# Fitting a nanobody to the chi subunit of DNA polymerase III

How can a binder cover oily side chains while satisfying the charged groups and exposed backbone around them? That is the problem posed by this site on the chi subunit of gammaproteobacterial DNA polymerase III, where helix, strand and loop meet.

Target sequence: MPPRATEPAAAVATRIEFYVLATAGEAACLATACRLVDKARSQGLSVWIRTTSAAQSAAIDRELWTWRRGSFIAHRIHAPGRRPWPVLIGTGAPPESHRALLLNLADDVPDGFEACSRLIEIVDAREDILAASRARYKVYRDRGFAPSTVRL

Starting nanobody: QVQLVESGGGSVQAGGSLRLSCAASGSNFVPGSMGWYRQAPGKQRELVAAISFGGRTKYADFVKGRFTISRDNAKNTVYLQMNSLKPEDTAVYYCKAIELYGEPDDGDGNYWGQGTQVTVSS

Structure prediction before any mutation:
Amino acid sequence: MPPRATEPAAAVATRIEFYVLATAGEAACLATACRLVDKARSQGLSVWIRTTSAAQSAAIDRELWTWRRGSFIAHRIHAPGRRPWPVLIGTGAPPESHRALLLNLADDVPDGFEACSRLIEIVDAREDILAASRARYKVYRDRGFAPSTVRL
Amino acid sequence: QVQLVESGGGSVQAGGSLRLSCAASGSNFVPGSMGWYRQAPGKQRELVAAISFGGRTKYADFVKGRFTISRDNAKNTVYLQMNSLKPEDTAVYYCKAIELYGEPDDGDGNYWGQGTQVTVSS
Repeated sequence: MPPRATEPAAAVATRIEFYVLATAGEAACLATACRLVDKARSQGLSVWIRTTSAAQSAAIDRELWTWRRGSFIAHRIHAPGRRPWPVLIGTGAPPESHRALLLNLADDVPDGFEACSRLIEIVDAREDILAASRARYKVYRDRGFAPSTVRL
Repeated sequence: QVQLVESGGGSVQAGGSLRLSCAASGSNFVPGSMGWYRQAPGKQRELVAAISFGGRTKYADFVKGRFTISRDNAKNTVYLQMNSLKPEDTAVYYCKAIELYGEPDDGDGNYWGQGTQVTVSS
């Protein structure tokens, strides 16, 4: 096996941010997700919205359709063979075309996040949501990332 | 950087009340667990009350029923309502805050205020 040229292992690392809402409630989390997607799209970034289930995918899909009068966020629930759109929703790892921003709505560490430029976690004040977020934060720290926290 | 500012201390006669406040500030700081500790001269610092980000509370046995801890997450502020004060409550009261994702025993992400004096005269 031929030797490869050495590259610094820490030259590029995923920027991880936890966006924490002061109040509890799924509706506020979905609205926040829409605001973040809208901002990312205004900056020309493709977005992978990671969900845990088809039901959660349907919920954020509906929220994006009705987000704001006069402002549509082009999005699609991802499936094999479908034409990609700037915003995709799915339960698995982001496709290569959508590694600029991973927006995690699920409660576990997203597969493939290390290949993304940015990972945003959205967390509210429900105790079970907070507990799951602490577990993920520790995983990122233990893997050598330096997550930051932003209160909304 | 991160700053905790206590207020509301002072002198009161036994049976009186005081309300302590502690506001946390700092860029990129989200206070998780917040609480109050106290230290009388010649004694070790001891927990008075703590409150989680979600509002779950814990009280030391000696203050149960007389003190109430609360918080306002929008203002990053914790309060301690102290009723039925006794001379034994005389101490410097310290605010403590732990970053939302900080560990209690880690040292990193644990912050203390400078303290506020509470004096209860008989």

All structures and binding outcomes here are computed, not measured. Numbering runs sequentially along each chain, without an antibody numbering scheme. Each step is compared with the parent sequence, the best design so far. Replaced residues belong to the binder, and the residues they touch belong to the target.

## The CDR2 edge and the CDR3 contacts

Step 1. Arg56 in CDR2 only grazes Glu127. Would changing arginine 56 to tyrosine help or hurt the predicted interaction?

Result: Hurt. No reliable binding pose emerges. So light a contact hardly explains this, though losing a positive charge near Glu127 may matter.

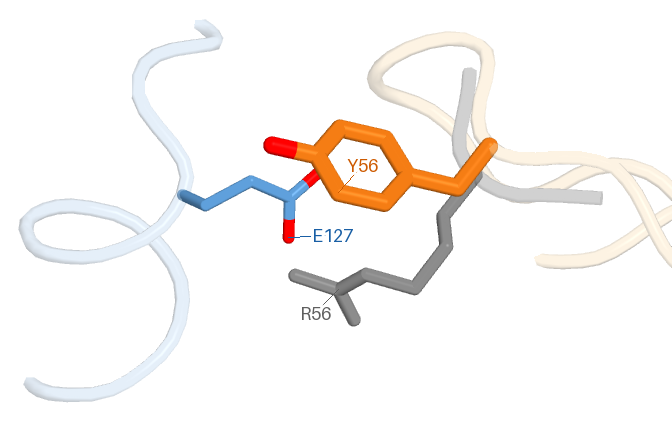
Arginine 56 to tyrosine near Glu127, with the old side chain gray, the new one orange and target residues blue. In every panel, a dashed line is a polar contact in that particular model; the discussion ignores those that don't recur across predictions.

Step 2. Tyr101 in CDR3 lies against Phe18, Ser133, Arg134, Tyr137 and Thr149, and hydrogen-bonds to Ser133. Does tyrosine 101 to threonine hold the target more firmly in the model?

Result: No, far less firmly, and the pose becomes uncertain. Threonine has a hydroxyl but is probably too short to span this pocket.

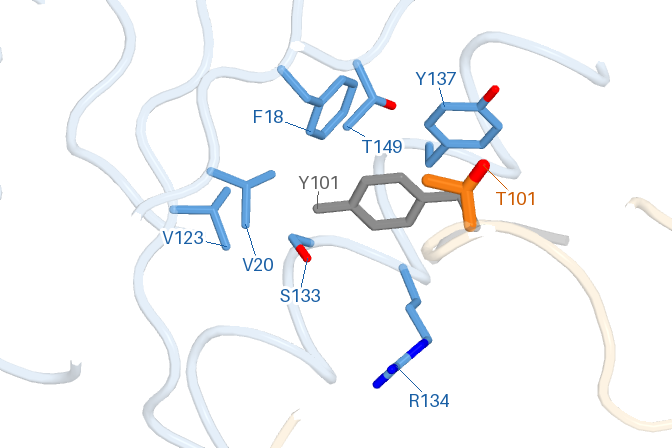
Tyrosine 101 to threonine, overlaid on the parent pose near Phe18, Ser133 and Tyr137.

Step 3. Phe53 in CDR2 covers Val20, Ala125 and Leu130. What is expected from phenylalanine 53 to serine together with tyrosine 101 to leucine, in the Phe18 pocket?

Result: Probably diminished binding, with no dependable pose. Two aromatic surfaces disappear at once, so neither can be singled out.

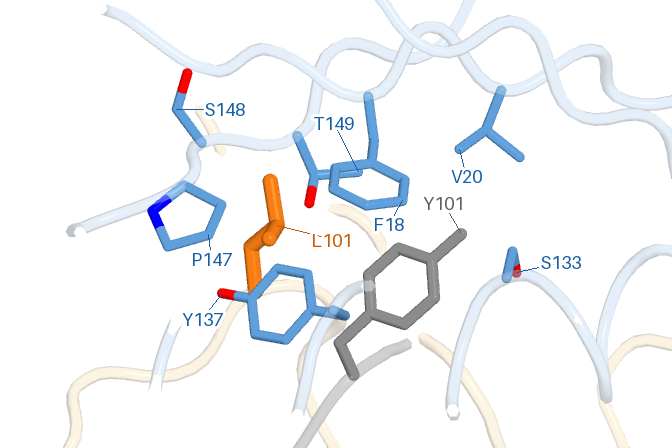
Tyrosine 101 to leucine, overlaid on the parent pose near Phe18, Ser133 and Tyr137.

Step 4. Leu100 touches Val20 and Leu130, and its backbone hydrogen-bonds to Arg134. Would leucine 100 to tyrosine, with its pocket-filling neighbor changed from tyrosine 101 to valine, help or hurt?

Result: Hurt badly, by prediction. The model finds no convincing placement. A ring one position earlier apparently cannot stand in for the original pair.

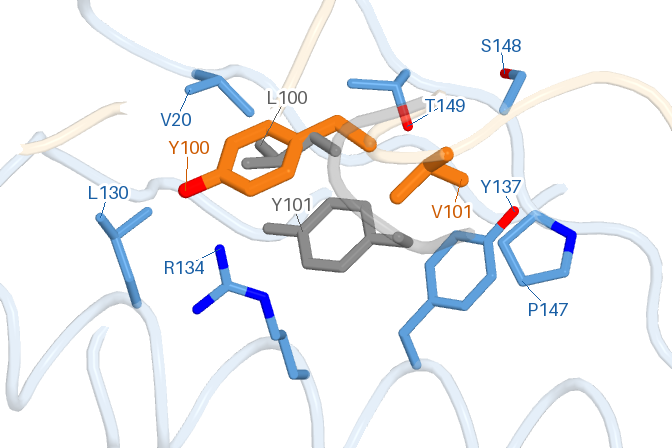
Leucine 100 to tyrosine and tyrosine 101 to valine, overlaid on the parent pose near Val20, Leu130 and Tyr137.

## Around the target's Val20 and Leu21

Step 5. Does phenylalanine 53 to histidine, over Val20, Ala125 and Leu130, give firmer modelled binding?

Result: No, about as firm, so the starting design stays. Histidine keeps those contacts and hydrogen-bonds to the Leu21 backbone. The binder's Val30 and Asn76 gain contacts while its Tyr101 leaves Thr149, and gains and losses may cancel.

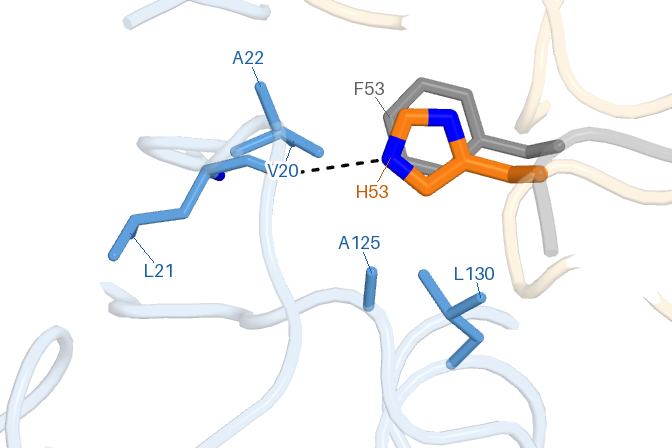
Phenylalanine 53 to histidine beside Val20, Leu21, Ala125 and Leu130.

Step 6. Ser52 in CDR2 hydrogen-bonds to Glu127. What is the expected outcome of serine 52 to glycine?

Result: Probably improved binding, and this becomes the parent sequence. Gly52 makes no lasting contact and the binder's Tyr101 loses Thr149, so those changes do not explain the gain. Glycine may let the loop settle more comfortably.

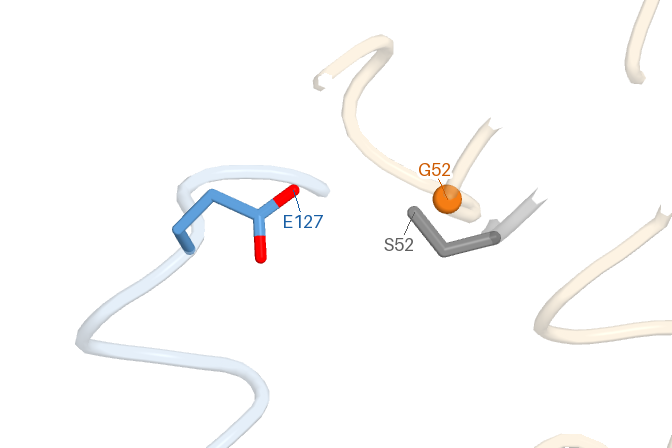
Serine 52 to glycine near Glu127.

Step 7. Phe53 now touches Leu21 and Ala22 as well, while Leu100 meets Val20 and Arg134. Would phenylalanine 53 to tyrosine plus leucine 100 to glycine help or hurt?

Result: Hurt greatly, the prediction says, and no trustworthy pose remains. Glycine removes a nonpolar side chain and may loosen CDR3, but this pair alone cannot assign the blame.

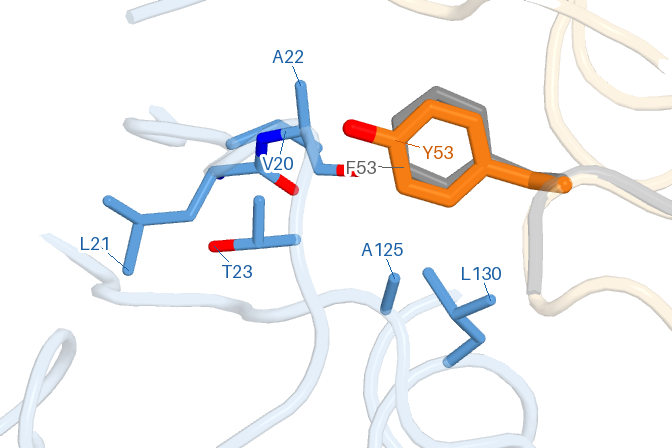
Phenylalanine 53 to tyrosine, overlaid on the parent pose near Val20, Leu21 and Leu130.

Step 8. Does phenylalanine 53 to tyrosine by itself, on that same patch, bind more firmly in the model?

Result: Yes, more firmly, and it is carried forward. Tyrosine still covers Val20, Ala125 and Leu130 and hydrogen-bonds to the Leu21 backbone, while the binder's Arg56 gains a backbone hydrogen bond with Glu127. Histidine reached Leu21 without benefit, so ring size or the neighboring Gly52 may matter too. The loss in step 7 now points to Gly100.

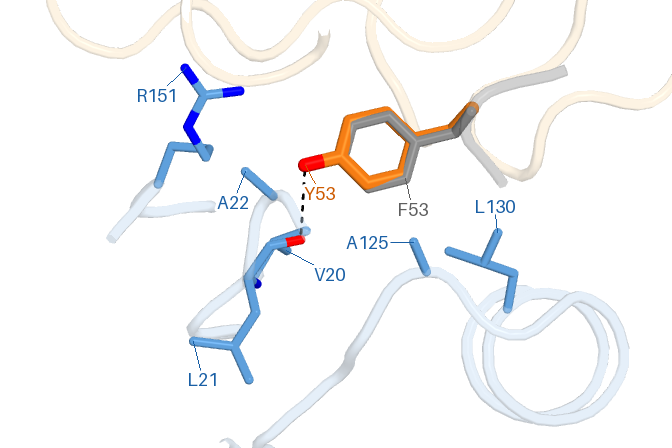
Phenylalanine 53 to tyrosine beside Val20, Leu21, Ala125 and Leu130.

Step 9. Val30 in CDR1 rests on Thr149 and Arg151, and Tyr53 links the Leu21 backbone to the oily patch. What is expected from valine 30 to isoleucine with tyrosine 53 to arginine?

Result: Probably improved binding, and both enter the parent sequence. The longer Ile30 also reaches Val20, which position 53 gives up, while Arg53 keeps the Leu21 bond and Leu130. The binder's Gly54 gains a backbone hydrogen bond with Glu127 and its Leu100 meets Leu130, although its Asn73 and Asn76 lose hydrogen bonds to Arg151. The two replacements may complement each other, and neither can take sole credit.

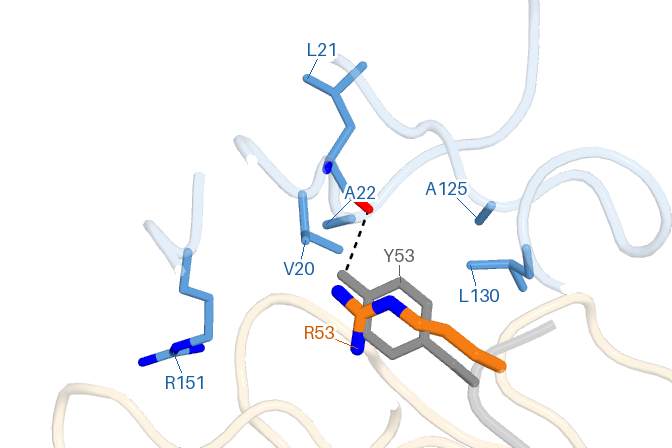
Tyrosine 53 to arginine beside Val20, Leu21 and Leu130.

## Along the target helix, from Glu127 to Arg141

Step 10. Leu100 now touches only Leu130. Would leucine 100 to tryptophan help or hurt predicted binding?

Result: Hurt, by a wide margin. Tryptophan reaches Phe18, Val20, Val123, Ser133, Tyr137 and Thr149, and the binder's Asp108 pairs with Arg141. However, the binder's Tyr101 loses Phe18 and Ser133. The bulky ring seems to displace a better occupant of the pocket.

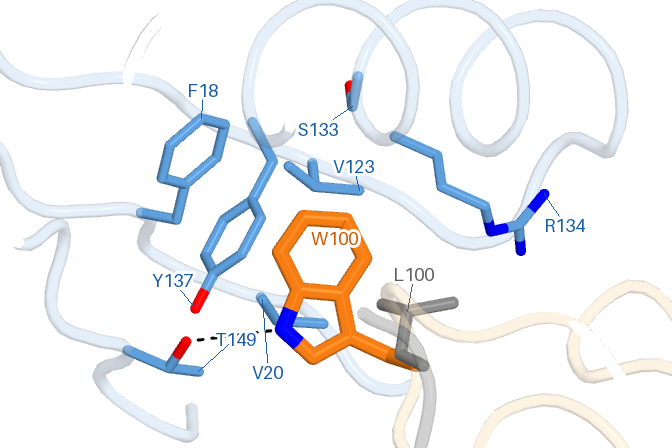
Leucine 100 to tryptophan among Phe18, Val20, Ser133 and Tyr137.

Step 11. Ile30 touches Val20, Thr149 and Arg151, and Leu100 touches Leu130. Does isoleucine 30 to valine with leucine 100 to tryptophan give a firmer modelled grip?

Result: No, a much weaker one. The binder shifts, neither new residue holds a steady contact, and its hydrogen bonds from Gly54 to Glu127 and Tyr101 to Ser133 vanish. Shortening position 30 does not rescue the tryptophan.

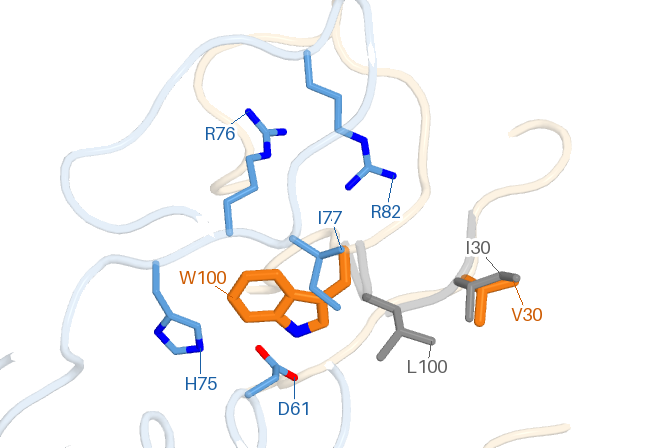
Isoleucine 30 to valine and leucine 100 to tryptophan, with the parent overlaid on the new pose near Asp61, His75 and Arg76.

Step 12. Gly54 in CDR2 makes a backbone hydrogen bond with Glu127. What is the expected outcome of glycine 54 to asparagine?

Result: Probably diminished binding. Asparagine both touches and hydrogen-bonds to Glu127, and the binder's Arg56 gains a salt bridge there, so the contacts do not account for the loss. The loop may prefer a backbone shape that comes easily to glycine.

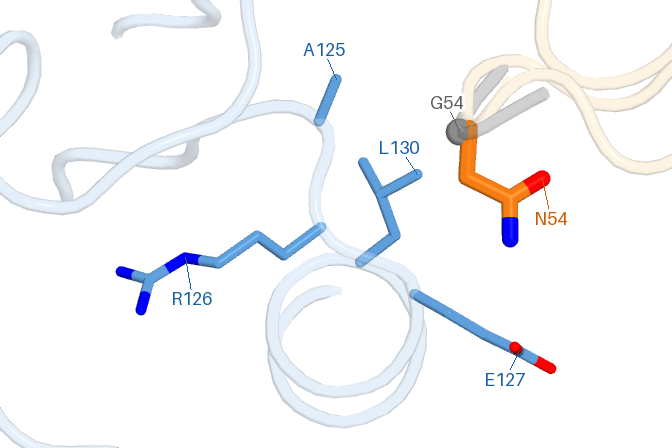
Glycine 54 to asparagine near Ala125, Arg126, Glu127 and Leu130.

Step 13. Would leucine 100 to glycine, at the Leu130 contact, help or hurt in the prediction?

Result: Hurt severely, leaving no reliable pose, as in step 7. Leucine may both cover Leu130 and steady the loop that carries the binder's Tyr101.

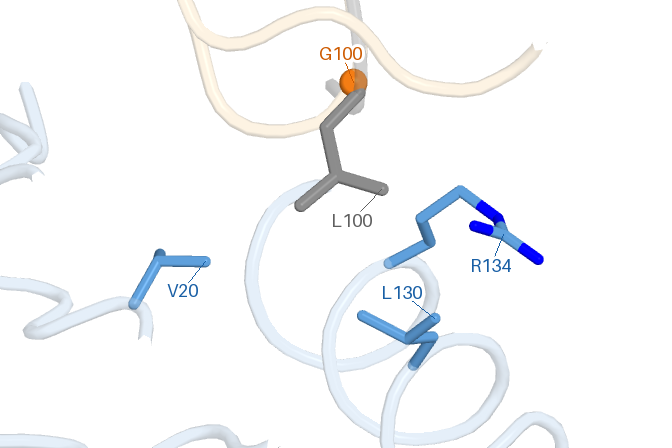
Leucine 100 to glycine, overlaid on the parent pose near Val20, Leu130 and Arg134.

Step 14. Does glycine 54 to lysine, at the backbone link to Glu127, strengthen modelled binding?

Result: No, it weakens it greatly. Lysine touches Glu127 but forms no salt bridge. The binder's Arg53 and Asn73 lose their hydrogen bonds to the Leu21 and Ala22 backbone, and a new salt bridge from its Asp106 to Arg141 does not compensate. Again, a side chain here may disturb the loop.

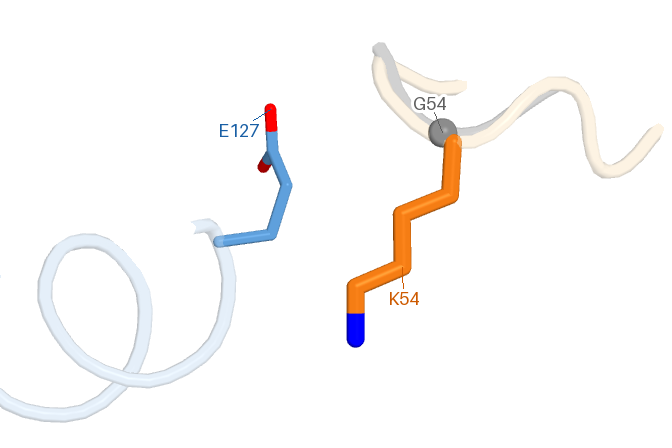
Glycine 54 to lysine near Glu127, with the parent overlaid on the new pose.

## Leu130 and the Phe18 pocket

Step 15. Arg53 hydrogen-bonds to the Leu21 backbone and leans on Leu130. What is expected from arginine 53 to methionine?

Result: Probably much diminished binding. Methionine touches Val20 and Leu130 but cannot donate that hydrogen bond. Phenylalanine managed without it, so a flexible chain may need a polar tether more than a broad ring does.

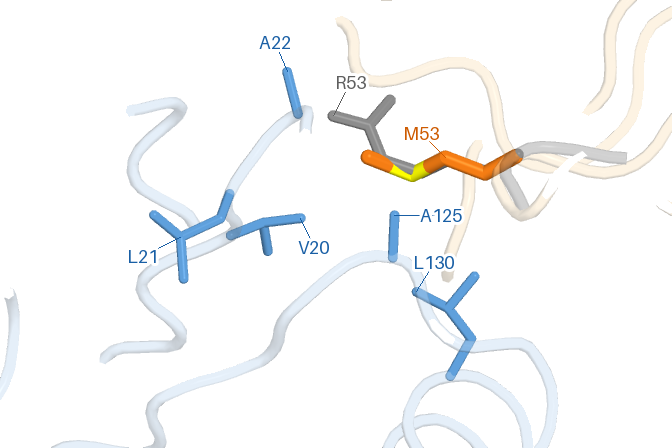
Arginine 53 to methionine beside Val20, Leu21 and Leu130.

Step 16. Would leucine 100 to glutamine, against Leu130, help or hurt?

Result: Hurt a great deal, by prediction, with the pose left in doubt. Glutamine is similar in size, but its polar amide probably suits this oily surface poorly.

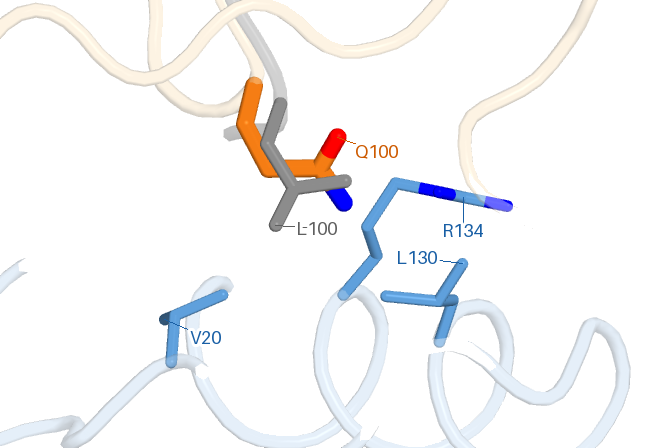
Leucine 100 to glutamine, overlaid on the parent pose near Val20, Leu130 and Arg134.

Step 17. Tyr101 fills the pocket by Phe18 and Tyr137 and bonds to Ser133. Does tyrosine 101 to methionine bind more firmly in the model?

Result: No, far less firmly, and no clear pose is found. Like every replacement tried here, methionine lacks the flat ring tipped with a hydroxyl that this pocket seems to favor.

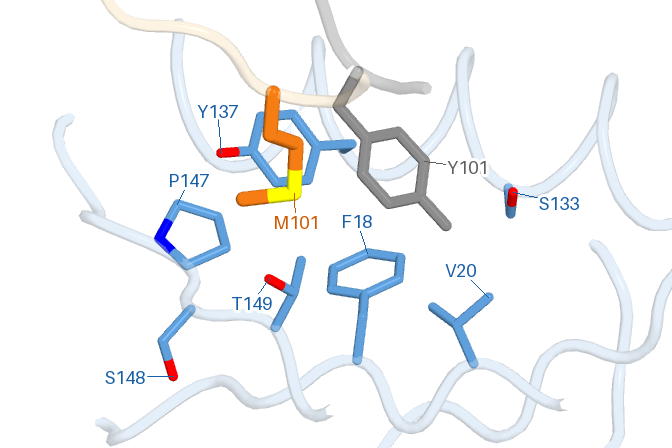
Tyrosine 101 to methionine, overlaid on the parent pose near Phe18, Ser133 and Tyr137.

Step 18. Leu100 touches Leu130, while Gly107 in CDR3 has no regular contact. What is expected from leucine 100 to tryptophan with glycine 107 to glutamate?

Result: Probably much diminished binding. Glu107 finds no steady partner, and tryptophan again takes Phe18 and Ser133 from the binder's Tyr101, suggesting the same crowding as in step 10.

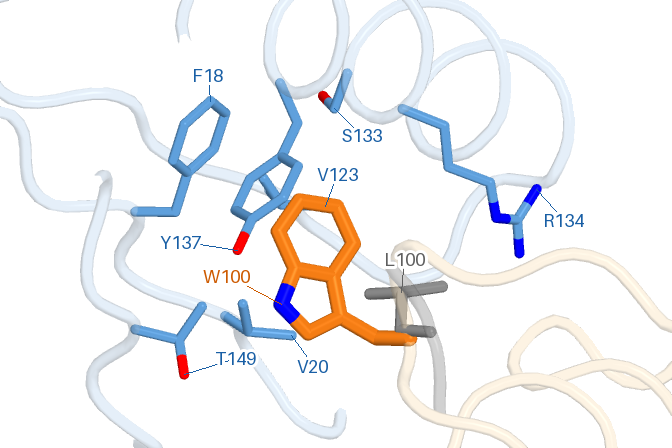
Leucine 100 to tryptophan among Phe18, Val123, Ser133 and Tyr137.

## The whole interface

The best design comes from step 9 and carries Ile30, Gly52 and Arg53. Its modelled interface is confident, and its predicted binding is far better than the starting nanobody's.

Final sequence: QVQLVESGGGSVQAGGSLRLSCAASGSNFIPGSMGWYRQAPGKQRELVAAIGRGGRTKYADFVKGRFTISRDNAKNTVYLQMNSLKPEDTAVYYCKAIELYGEPDDGDGNYWGQGTQVTVSS

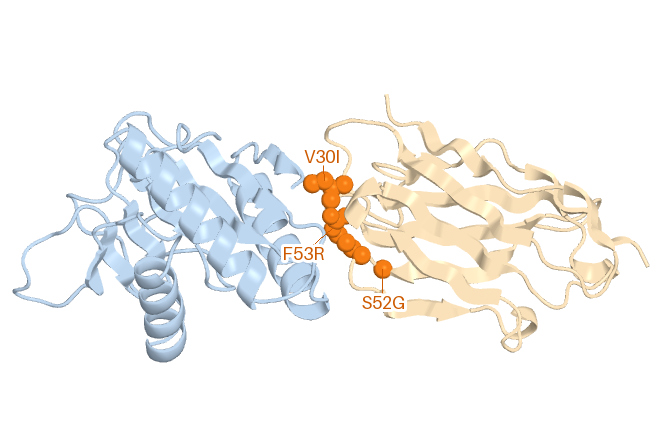
The final complex, with the target pale blue, the binder pale orange and the changed side chains as orange spheres.

What does this target want? The predictions favor a tyrosine at binder position 101, filling the pocket by Phe18 and Tyr137 and bonding to Ser133, beside a medium-sized nonpolar leucine at 100 against Leu130. At 53 they favor a side chain that both covers Leu130 and hydrogen-bonds to the Leu21 backbone: tyrosine, or arginine accompanied by isoleucine at 30 over Val20. Glycine is preferred at 52 and 54. Around this core, the binder's framework residues Asn73, Ala74 and Asn76 meet Ala22 and Arg151, and its Glu103 pairs with Arg141, though none of these was varied.

The predictions discourage removing the ring at 101, putting a bulky, polar or absent side chain at 100, adding one at 54, and using methionine at 53 or tyrosine at 56. Extra contacts are a poor trade when they dislodge those already holding the interface together.